Q: The target is a limonene-1,2-epoxide hydrolase domain-containing protein from Mycobacteriaceae.

Target sequence: MKPIEGIDGIRAIFRAFLDAFSYAKLDVVTLAAEPGLVLAERIDYFTMNDGRKVELPVTGVFVVKNGEITRFTDYFDLADFERQSGFKL

Starting minibinder: MIGLLLGGVVNAKVSSKEEAEEAIKKEFKEVDDDIVVSPDLEGEIPFDDDTSLYVYLVTLEVDGNTFQLLVLVPVEN

Backbone model:
């Protein structure tokens, strides 16, 4: 998994949203950091294009070196996402 | 497994909140001029003596649809 940077990275994220979701909201529950590390616990709310609603706890990890984010990883329950969304990842 | 990443990074050399928000808007406007971009600062996290990480909850509005992303921007002190 690689950090998304610049216009091509942002465009890819946005296109994936449009292909999968008609709505996405993030509720940041906890934001914590130490040198070189940022943790963001959130609850993500999606509406799928067929109208299904998904509520998904996600924890994101950002690794920072030399003032730049070098790794970005989301942790979540894959089976729960697939059950709620109808998607297979 | 990471197609669900609702986050991104804007690595621009910026030194203020205003510059960080402008960098975020610029990235999305280059994708589509019609996107309404609303960055809301959720937190400022110290990284070192020279850099803080700004965490933005960015709301995007396109054709009546609403999407949110977390975007991190390193900001020089």
């Amino acid at each position: 998994m690689k950090p998304i940077e610049g216009i091509d990275g942002i465009r890819a994220i946005f296109r994936a949203f449009l292909d999968a979701f008609s709505y996405a909201k993030l509720d940041v529950v906890t934001l914590a950091a130490e040198p070189g590390l940022v943790l963001a616990e959130r609850i993500d709310y999606f509406t799928m294009n067929d109208g299904r609603k998904v509520e998904l706890p996600v924890t994101g990890v950002f690794v920072v070196k030399n003032g730049e984010i070098t790794r970005f990883t989301d942790y979540f329950d894959l089976a729960d996402f697939e059950r709620q969304s109808g998607f297979k990842l | 497994m990471i197609g669900l990443l609702l986050g991104g990074v804007v690595n621009a050399k910026v030194s203020s909140k205003e510059e960080a928000e402008e960098a975020i808007k610029k990235e999305f406007k280059e994708v589509d001029d019609d996107i309404v971009v609303s960055p809301d600062l959720e937190g400022e996290i110290p990284f070192d003596d020279d850099t803080s990480l700004y965490v933005y909850l960015v709301t995007l509005e396109v054709d009546g649809n609403t999407f949110q992303l977390l975007v991190l921007v390193p900001v020089e002190n």

A: All structures and binding outcomes here are computed predictions, not measurements.

Q: What happens when the binder's Glu30 changes to Leu?

A: Glu30, in the binder's helix, rests against target Ile7. The variant is expected to be an equally strong binder, so the starting design remains the incumbent, the best so far. Leucine meets target Arg11 instead, apparently an even trade.

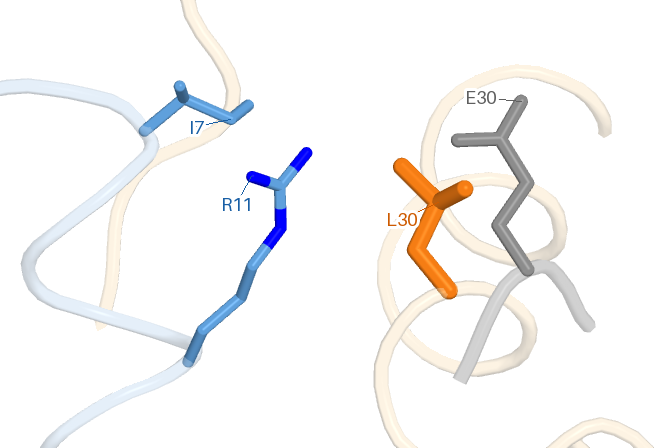
Glu30 to Leu near target Ile7 and Arg11, with the old side chain gray, the new one orange and target residues blue. Dashes in these pictures mark polar contacts in a single prediction; only those that persist from model to model count as bonds in the text.

Q: And Thr66 to Gln?

A: Thr66, on the binder's fourth strand, touches target Tyr23 and shares a backbone hydrogen bond with target Ala24. Predicted binding is about the same, and the incumbent stays. Glutamine loses Tyr23 but keeps the bond, which suggests the backbone matters more here.

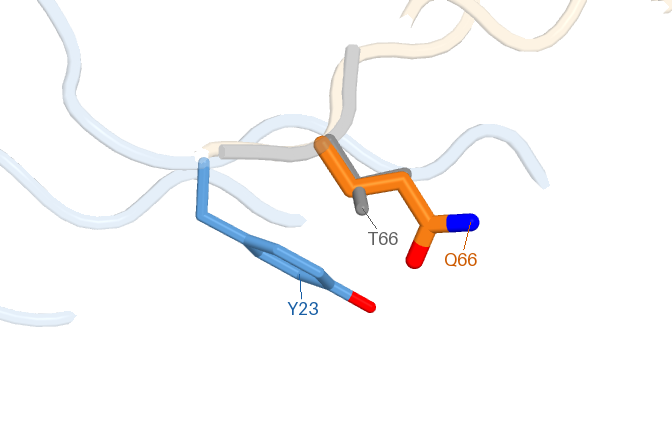
Thr66 to Gln beside target Tyr23.

Q: What about Glu27 to Val with Gln68 to Asp?

A: Helical Glu27 touches target Gly6 and Ile10 and hydrogen-bonds to the Ile7 backbone. Gln68, on the fourth strand, lies against target Lys25 and bonds to the Ala24 and Leu26 backbones. This is expected to be neither a stronger nor a weaker binder, so neither change is kept. Valine touches only target Ile7, while aspartate preserves the strand's hydrogen bonds, perhaps the more important ones.

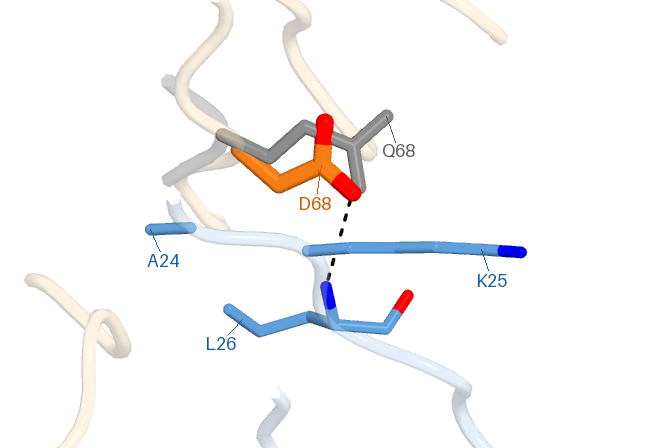
Gln68 to Asp with target Ala24, Lys25 and Leu26.

Q: How does Leu4 to Tyr fare?

A: Leu4, in the binder's opening loop, just grazes target Asp74. A comparable binder is expected, and leucine stays. Tyrosine reaches target Ile4, Ile13 and Phe72, so extra contact alone does not ensure a predicted gain.

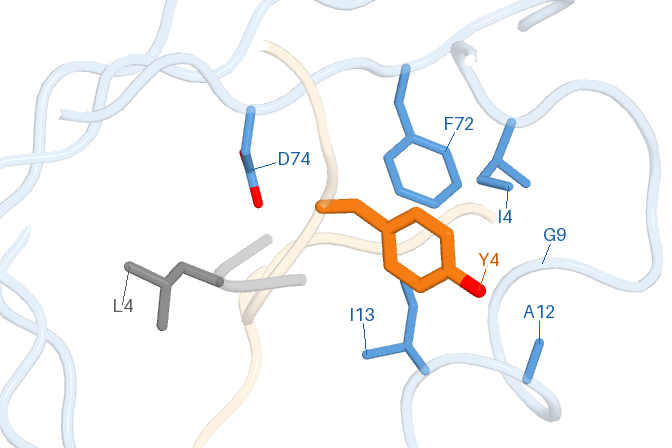
Leu4 to Tyr near target Ile4, Ile13 and Phe72, with the old binder laid onto the new pose.

Q: What of Leu5 to Pro with Gln68 to Glu?

A: Leu5, in the same loop, brushes target Phe17 and Asp74; Gln68 runs along target Ala24 through Leu26. The variant is expected to be a stronger binder and becomes the incumbent. Proline finds no consistent partner, glutamate keeps glutamine's contacts, and binder Asp32 and Asp63 gain salt bridges to target Arg15. Proline may stiffen the loop, and glutamate may suit the positive target Lys25, but their contributions cannot be separated.

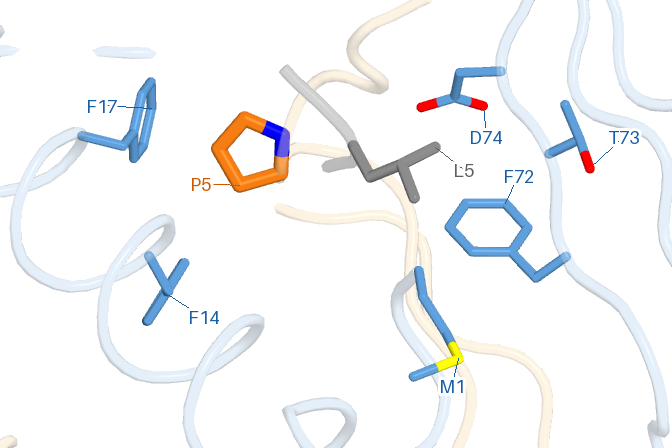
Leu5 to Pro near target Phe17, Phe72 and Asp74.

Q: And Gly7 to Lys with Asn65 to His?

A: Gly7, on the first strand, skims target Arg42, Phe72 and Asp74; Asn65, on the fourth, touches target Ser22. The result is expected to be a weaker binder than the incumbent. Histidine keeps the Ser22 contact. Lysine meets Phe72 and forms a salt bridge with Asp74, but sits near the positive Arg42. Repulsion or crowding could outweigh the bridge, though histidine may share the blame.

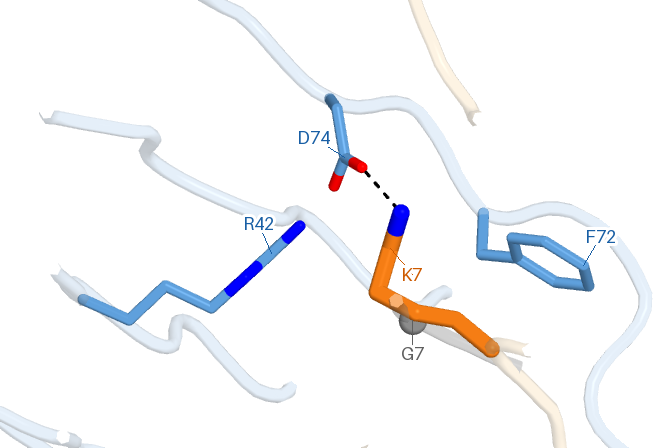
Gly7 to Lys among target Arg42, Phe72 and Asp74.

Q: What about Gly7 to Tyr alone?

A: Glycine has no side chain to extend toward those same target residues. With tyrosine, the design is expected to be a weaker binder. The ring reaches target Ala40, Arg42 and Phe62, but binder Ile45, Leu53 and Leu57 lose target Val38, Val64 and Leu26, respectively. Bulk here probably disturbs how the other strands sit.

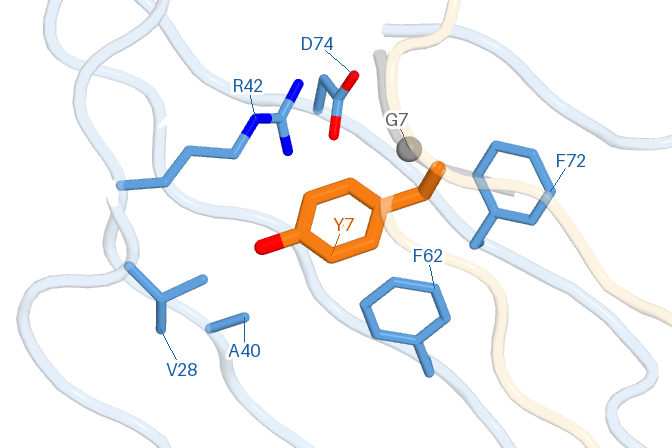
Gly7 to Tyr with target Ala40, Arg42 and Phe62.

Q: How about Met1 to Leu with Val9 to Ala?

A: The binder's terminal Met1 has no lasting contact, while Val9, on the first strand, nestles against target Phe62, Ile69 and Phe72. Expected strength hardly moves, so the incumbent stands. Leucine finds target Ile10 and alanine retains only Ile69. Gains elsewhere, including a salt bridge from binder Glu27 to target Arg11, may offset the loss.

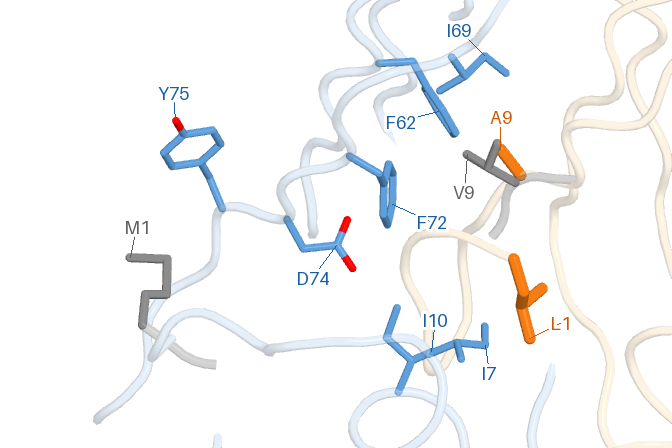
Val9 to Ala and Met1 to Leu with target Ile10, Phe62, Ile69 and Phe72.

Q: And Leu4 to Tyr with Phe47 to Tyr?

A: Here Leu4 lightly touches target Phe46 and Asp74. Phe47, on the second strand, covers target Pro35, Gly36 and Val64. The pair is expected to give a similar binder and is not kept. Binder Tyr4 only grazes Asp74, and Tyr47 meets target Val64 and Gly67; neither hydroxyl appears to add anything useful.

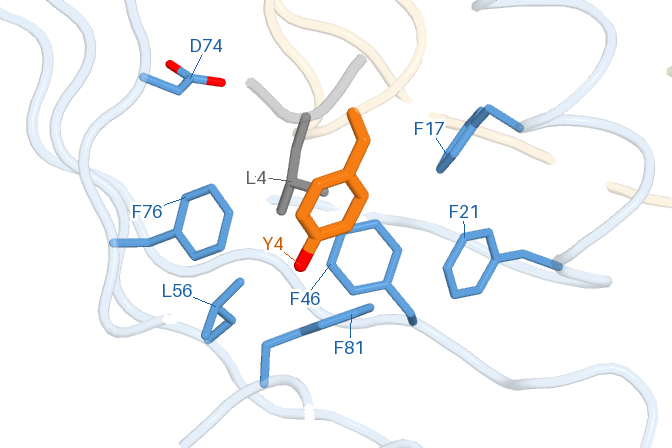
Leu4 to Tyr near target Phe46, Asp74 and Phe76.

Q: What comes of Pro5 to Leu with Leu6 to Trp?

A: Pro5 lacks a regular partner, but its loop neighbor Leu6 sits among target Phe17, Ala24, Leu26, Asp44 and Phe46. A weaker binder is expected. Leucine at position 5 touches Phe17. Tryptophan lies against target Arg42 and Phe46 and hydrogen-bonds to Asp44 and, through its backbone, Asp74. Giving up Leu6's largely nonpolar fit could be costly, as could losing proline's rigidity.

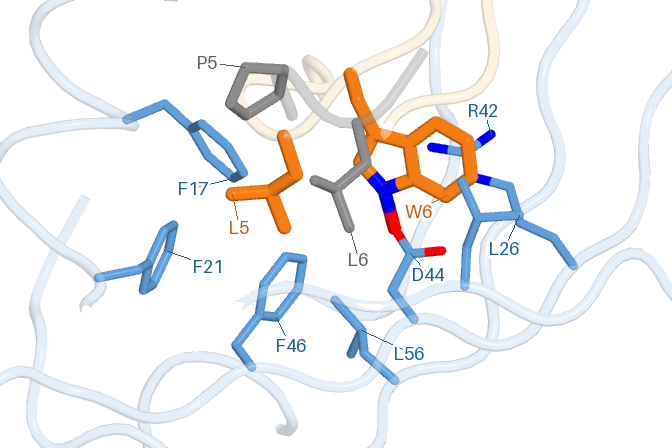
Leu6 to Trp and Pro5 to Leu with target Phe17, Arg42, Asp44 and Phe46.

Q: What about Asp32 to Glu with Glu68 to Gly?

A: Asp32, in a loop, pairs with target Arg15; Glu68 touches target Lys25 and bonds to the backbone on either side. This variant is expected to be a weaker binder. Glutamate keeps the Arg15 bridge, although binder Asp63 loses its own. Glycine retains only the bond to target Ala24 and may loosen the strand, so either change could be responsible.

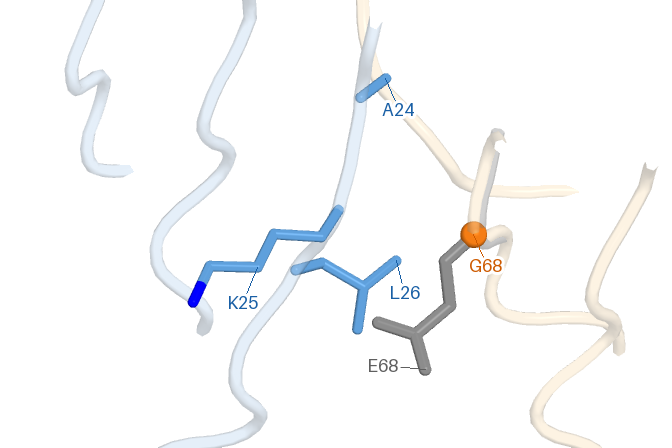
Glu68 to Gly opposite target Ala24, Lys25 and Leu26.

Q: And Gly7 to Ala with Val9 to Ala?

A: Gly7 skirts target Arg42, Phe72 and Asp74, and Val9 contacts target Phe62, Ile69 and Phe72. Predicted strength matches the incumbent's, which stays. Binder Ala7 touches Phe72, while Ala9 keeps just Ile69. Position 7 seems to have room for a methyl group.

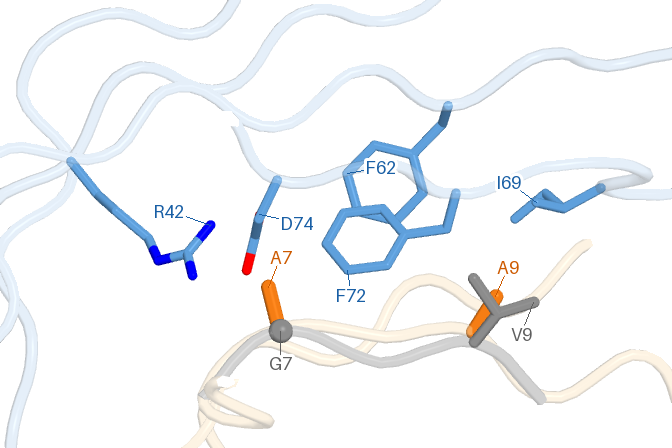
Gly7 to Ala and Val9 to Ala near target Phe62, Ile69 and Phe72.

Q: How do Phe67 to Leu and Pro74 to Lys fare?

A: Both are on the fourth strand. Phe67 spreads across target Phe17, Leu18 and Phe21 through Ala24; Pro74 rests on target Glu68 and Ile69. The design is expected to be a weaker binder, and its pose shifts. Leucine reaches only target Phe14 and Phe17. Lysine gains a salt bridge to target Glu68 and a hydrogen bond to the Gly67 backbone. These may not repay the ring's lost coverage, though neither change is isolated.

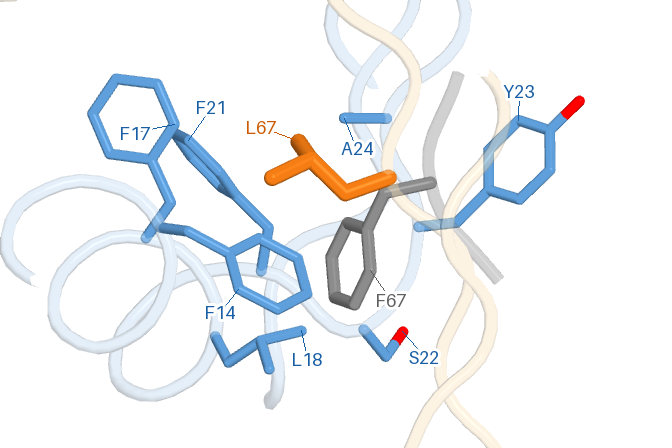
Phe67 to Leu with target Phe14, Phe17, Leu18 and Phe21.

Q: What does Phe47 to Tyr do by itself?

A: Phe47 lies over target Pro35, Gly36 and Val64. The variant is expected to be about as strong a binder, so phenylalanine stays. Tyrosine again meets target Val64 and Gly67, seemingly exchanging one loop contact for another.

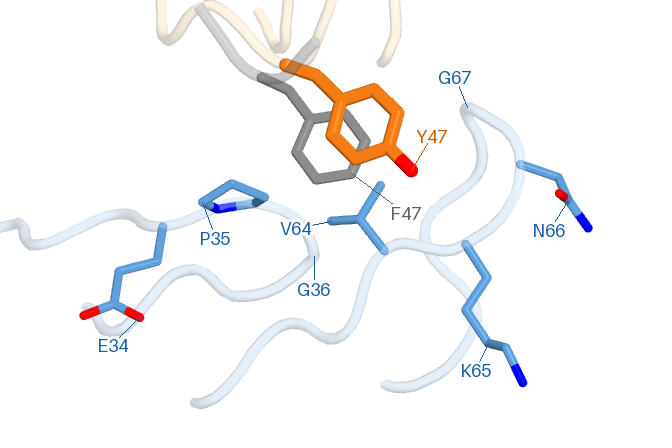
Phe47 to Tyr near target Pro35, Gly36, Val64 and Gly67.

Q: And Phe47 to Met?

A: This replaces the ring over target Pro35, Gly36 and Val64. It is expected to be a much stronger binder and becomes the incumbent. Methionine keeps Gly36 and Val64 and trades Pro35 for target Val38, while binder Leu53 gains target Val38 and Ile69. A flexible, unbranched side chain probably settles into this nonpolar patch better than either rigid ring.

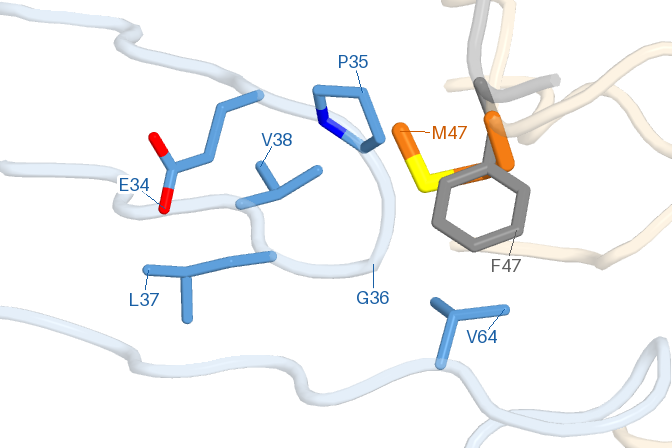
Phe47 to Met with target Gly36, Val38 and Val64.

Q: What about Leu4 to Phe with Asn65 to Lys?

A: In this incumbent, Leu4 touches target Phe17 and Asn65 touches target Ser22. A stronger binder is expected, and both changes carry forward. Phenylalanine enters a cluster of target Phe17, Phe21, Phe46, Phe76, Phe81 and Leu89. Lysine keeps Ser22 and hydrogen-bonds to the target's Phe21 backbone. A nonpolar ring plausibly suits that aromatic pocket, but lysine may contribute too.

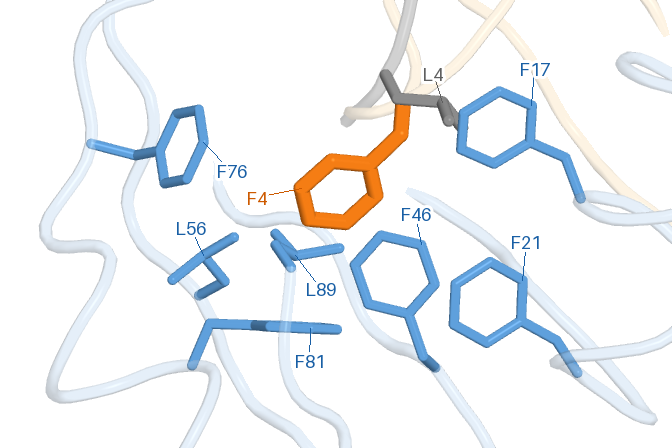
Leu4 to Phe among target Phe17, Phe21, Phe46, Phe76, Phe81 and Leu89.

Q: And Phe4 to Trp with Asp63 to Trp?

A: Phe4 occupies that pocket, and Asp63, in a loop, bridges to target Arg15 while lying near the like-charged target Asp19. This is expected to be a much weaker binder. Binder Trp4 loses the pocket, merely brushing target Ile10, Arg42 and Asp74. Binder Trp63 touches target Leu18 and Asp19 but forfeits the bridge. Tryptophan may be too large for the pocket, and the lost charge pair may add to the cost.

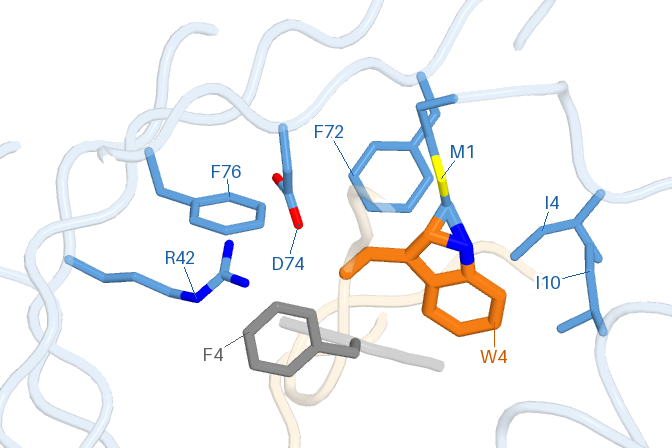
Phe4 to Trp near target Ile10, Arg42 and Asp74.

Q: What happens with Leu72 to Phe?

A: Leu72, on the fourth strand, fits against target Val38 and Phe62. The variant is expected to be a far weaker binder than the incumbent. The ring keeps Phe62 but loses Val38, and binder Phe4 and Thr66 lose target Phe21 and Tyr23, respectively. Its bulk likely spoils a close fit, with effects across the interface.

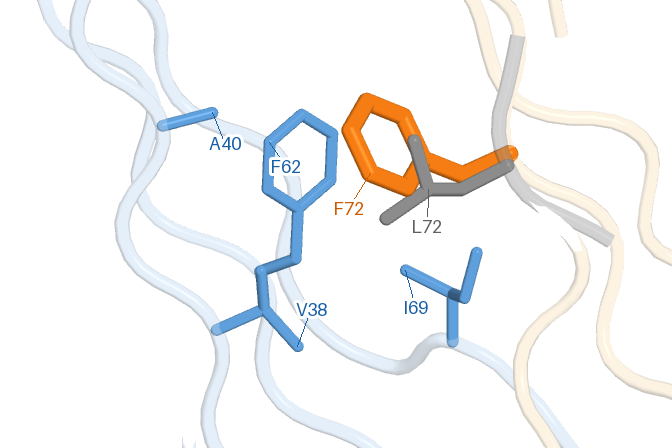
Leu72 to Phe beside target Val38 and Phe62.

Q: Which design is best overall?

A: The one carrying Leu4 to Phe, Leu5 to Pro, Phe47 to Met, Asn65 to Lys and Gln68 to Glu. It is expected to be a much stronger binder than the start, with a confidently predicted interface.

Final sequence: MIGFPLGGVVNAKVSSKEEAEEAIKKEFKEVDDDIVVSPDLEGEIPMDDDTSLYVYLVTLEVDGKTFELLVLVPVEN

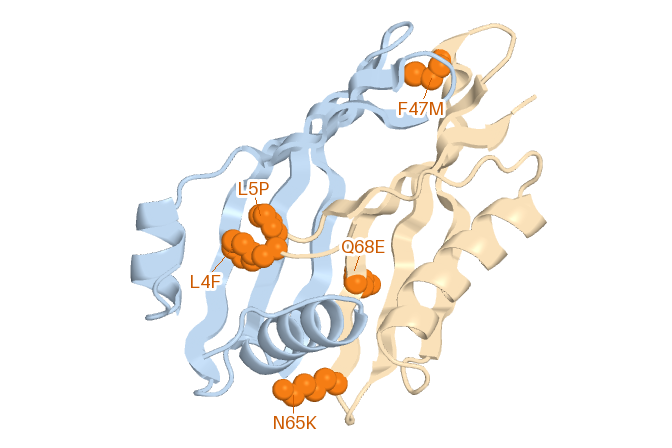
The final complex, with the target pale blue, the binder pale orange and side chains that differ from the start as orange spheres.

Q: What does this target want from a binder?

A: The predictions favor closely fitted nonpolar side chains and a paired strand. Binder Met47, Leu53 and Leu72 gather around target Val38, with flexible Met47 the clearest single gain. In the binder's opening loop, Phe4 fills the aromatic pocket, Pro5 now touches target Val58, Asp74 and Phe76, and Leu6 meets target Leu26 and Phe46.

Binder Thr66 and Glu68 make backbone hydrogen bonds with target Ala24, while the Phe67 ring between them covers target Leu18 and Phe21. Binder Lys65 adds a hydrogen bond, and acidic Asp32 and Asp63 pair with target Arg15. Support for most of these comes from paired changes, so their individual worth is less certain.

The predictions argue against bulk at binder position 7 and a ring at 47 or 72. More tentatively, they disfavor tryptophan at 4, 6 or 63, shrinking Phe67, and glycine at 68.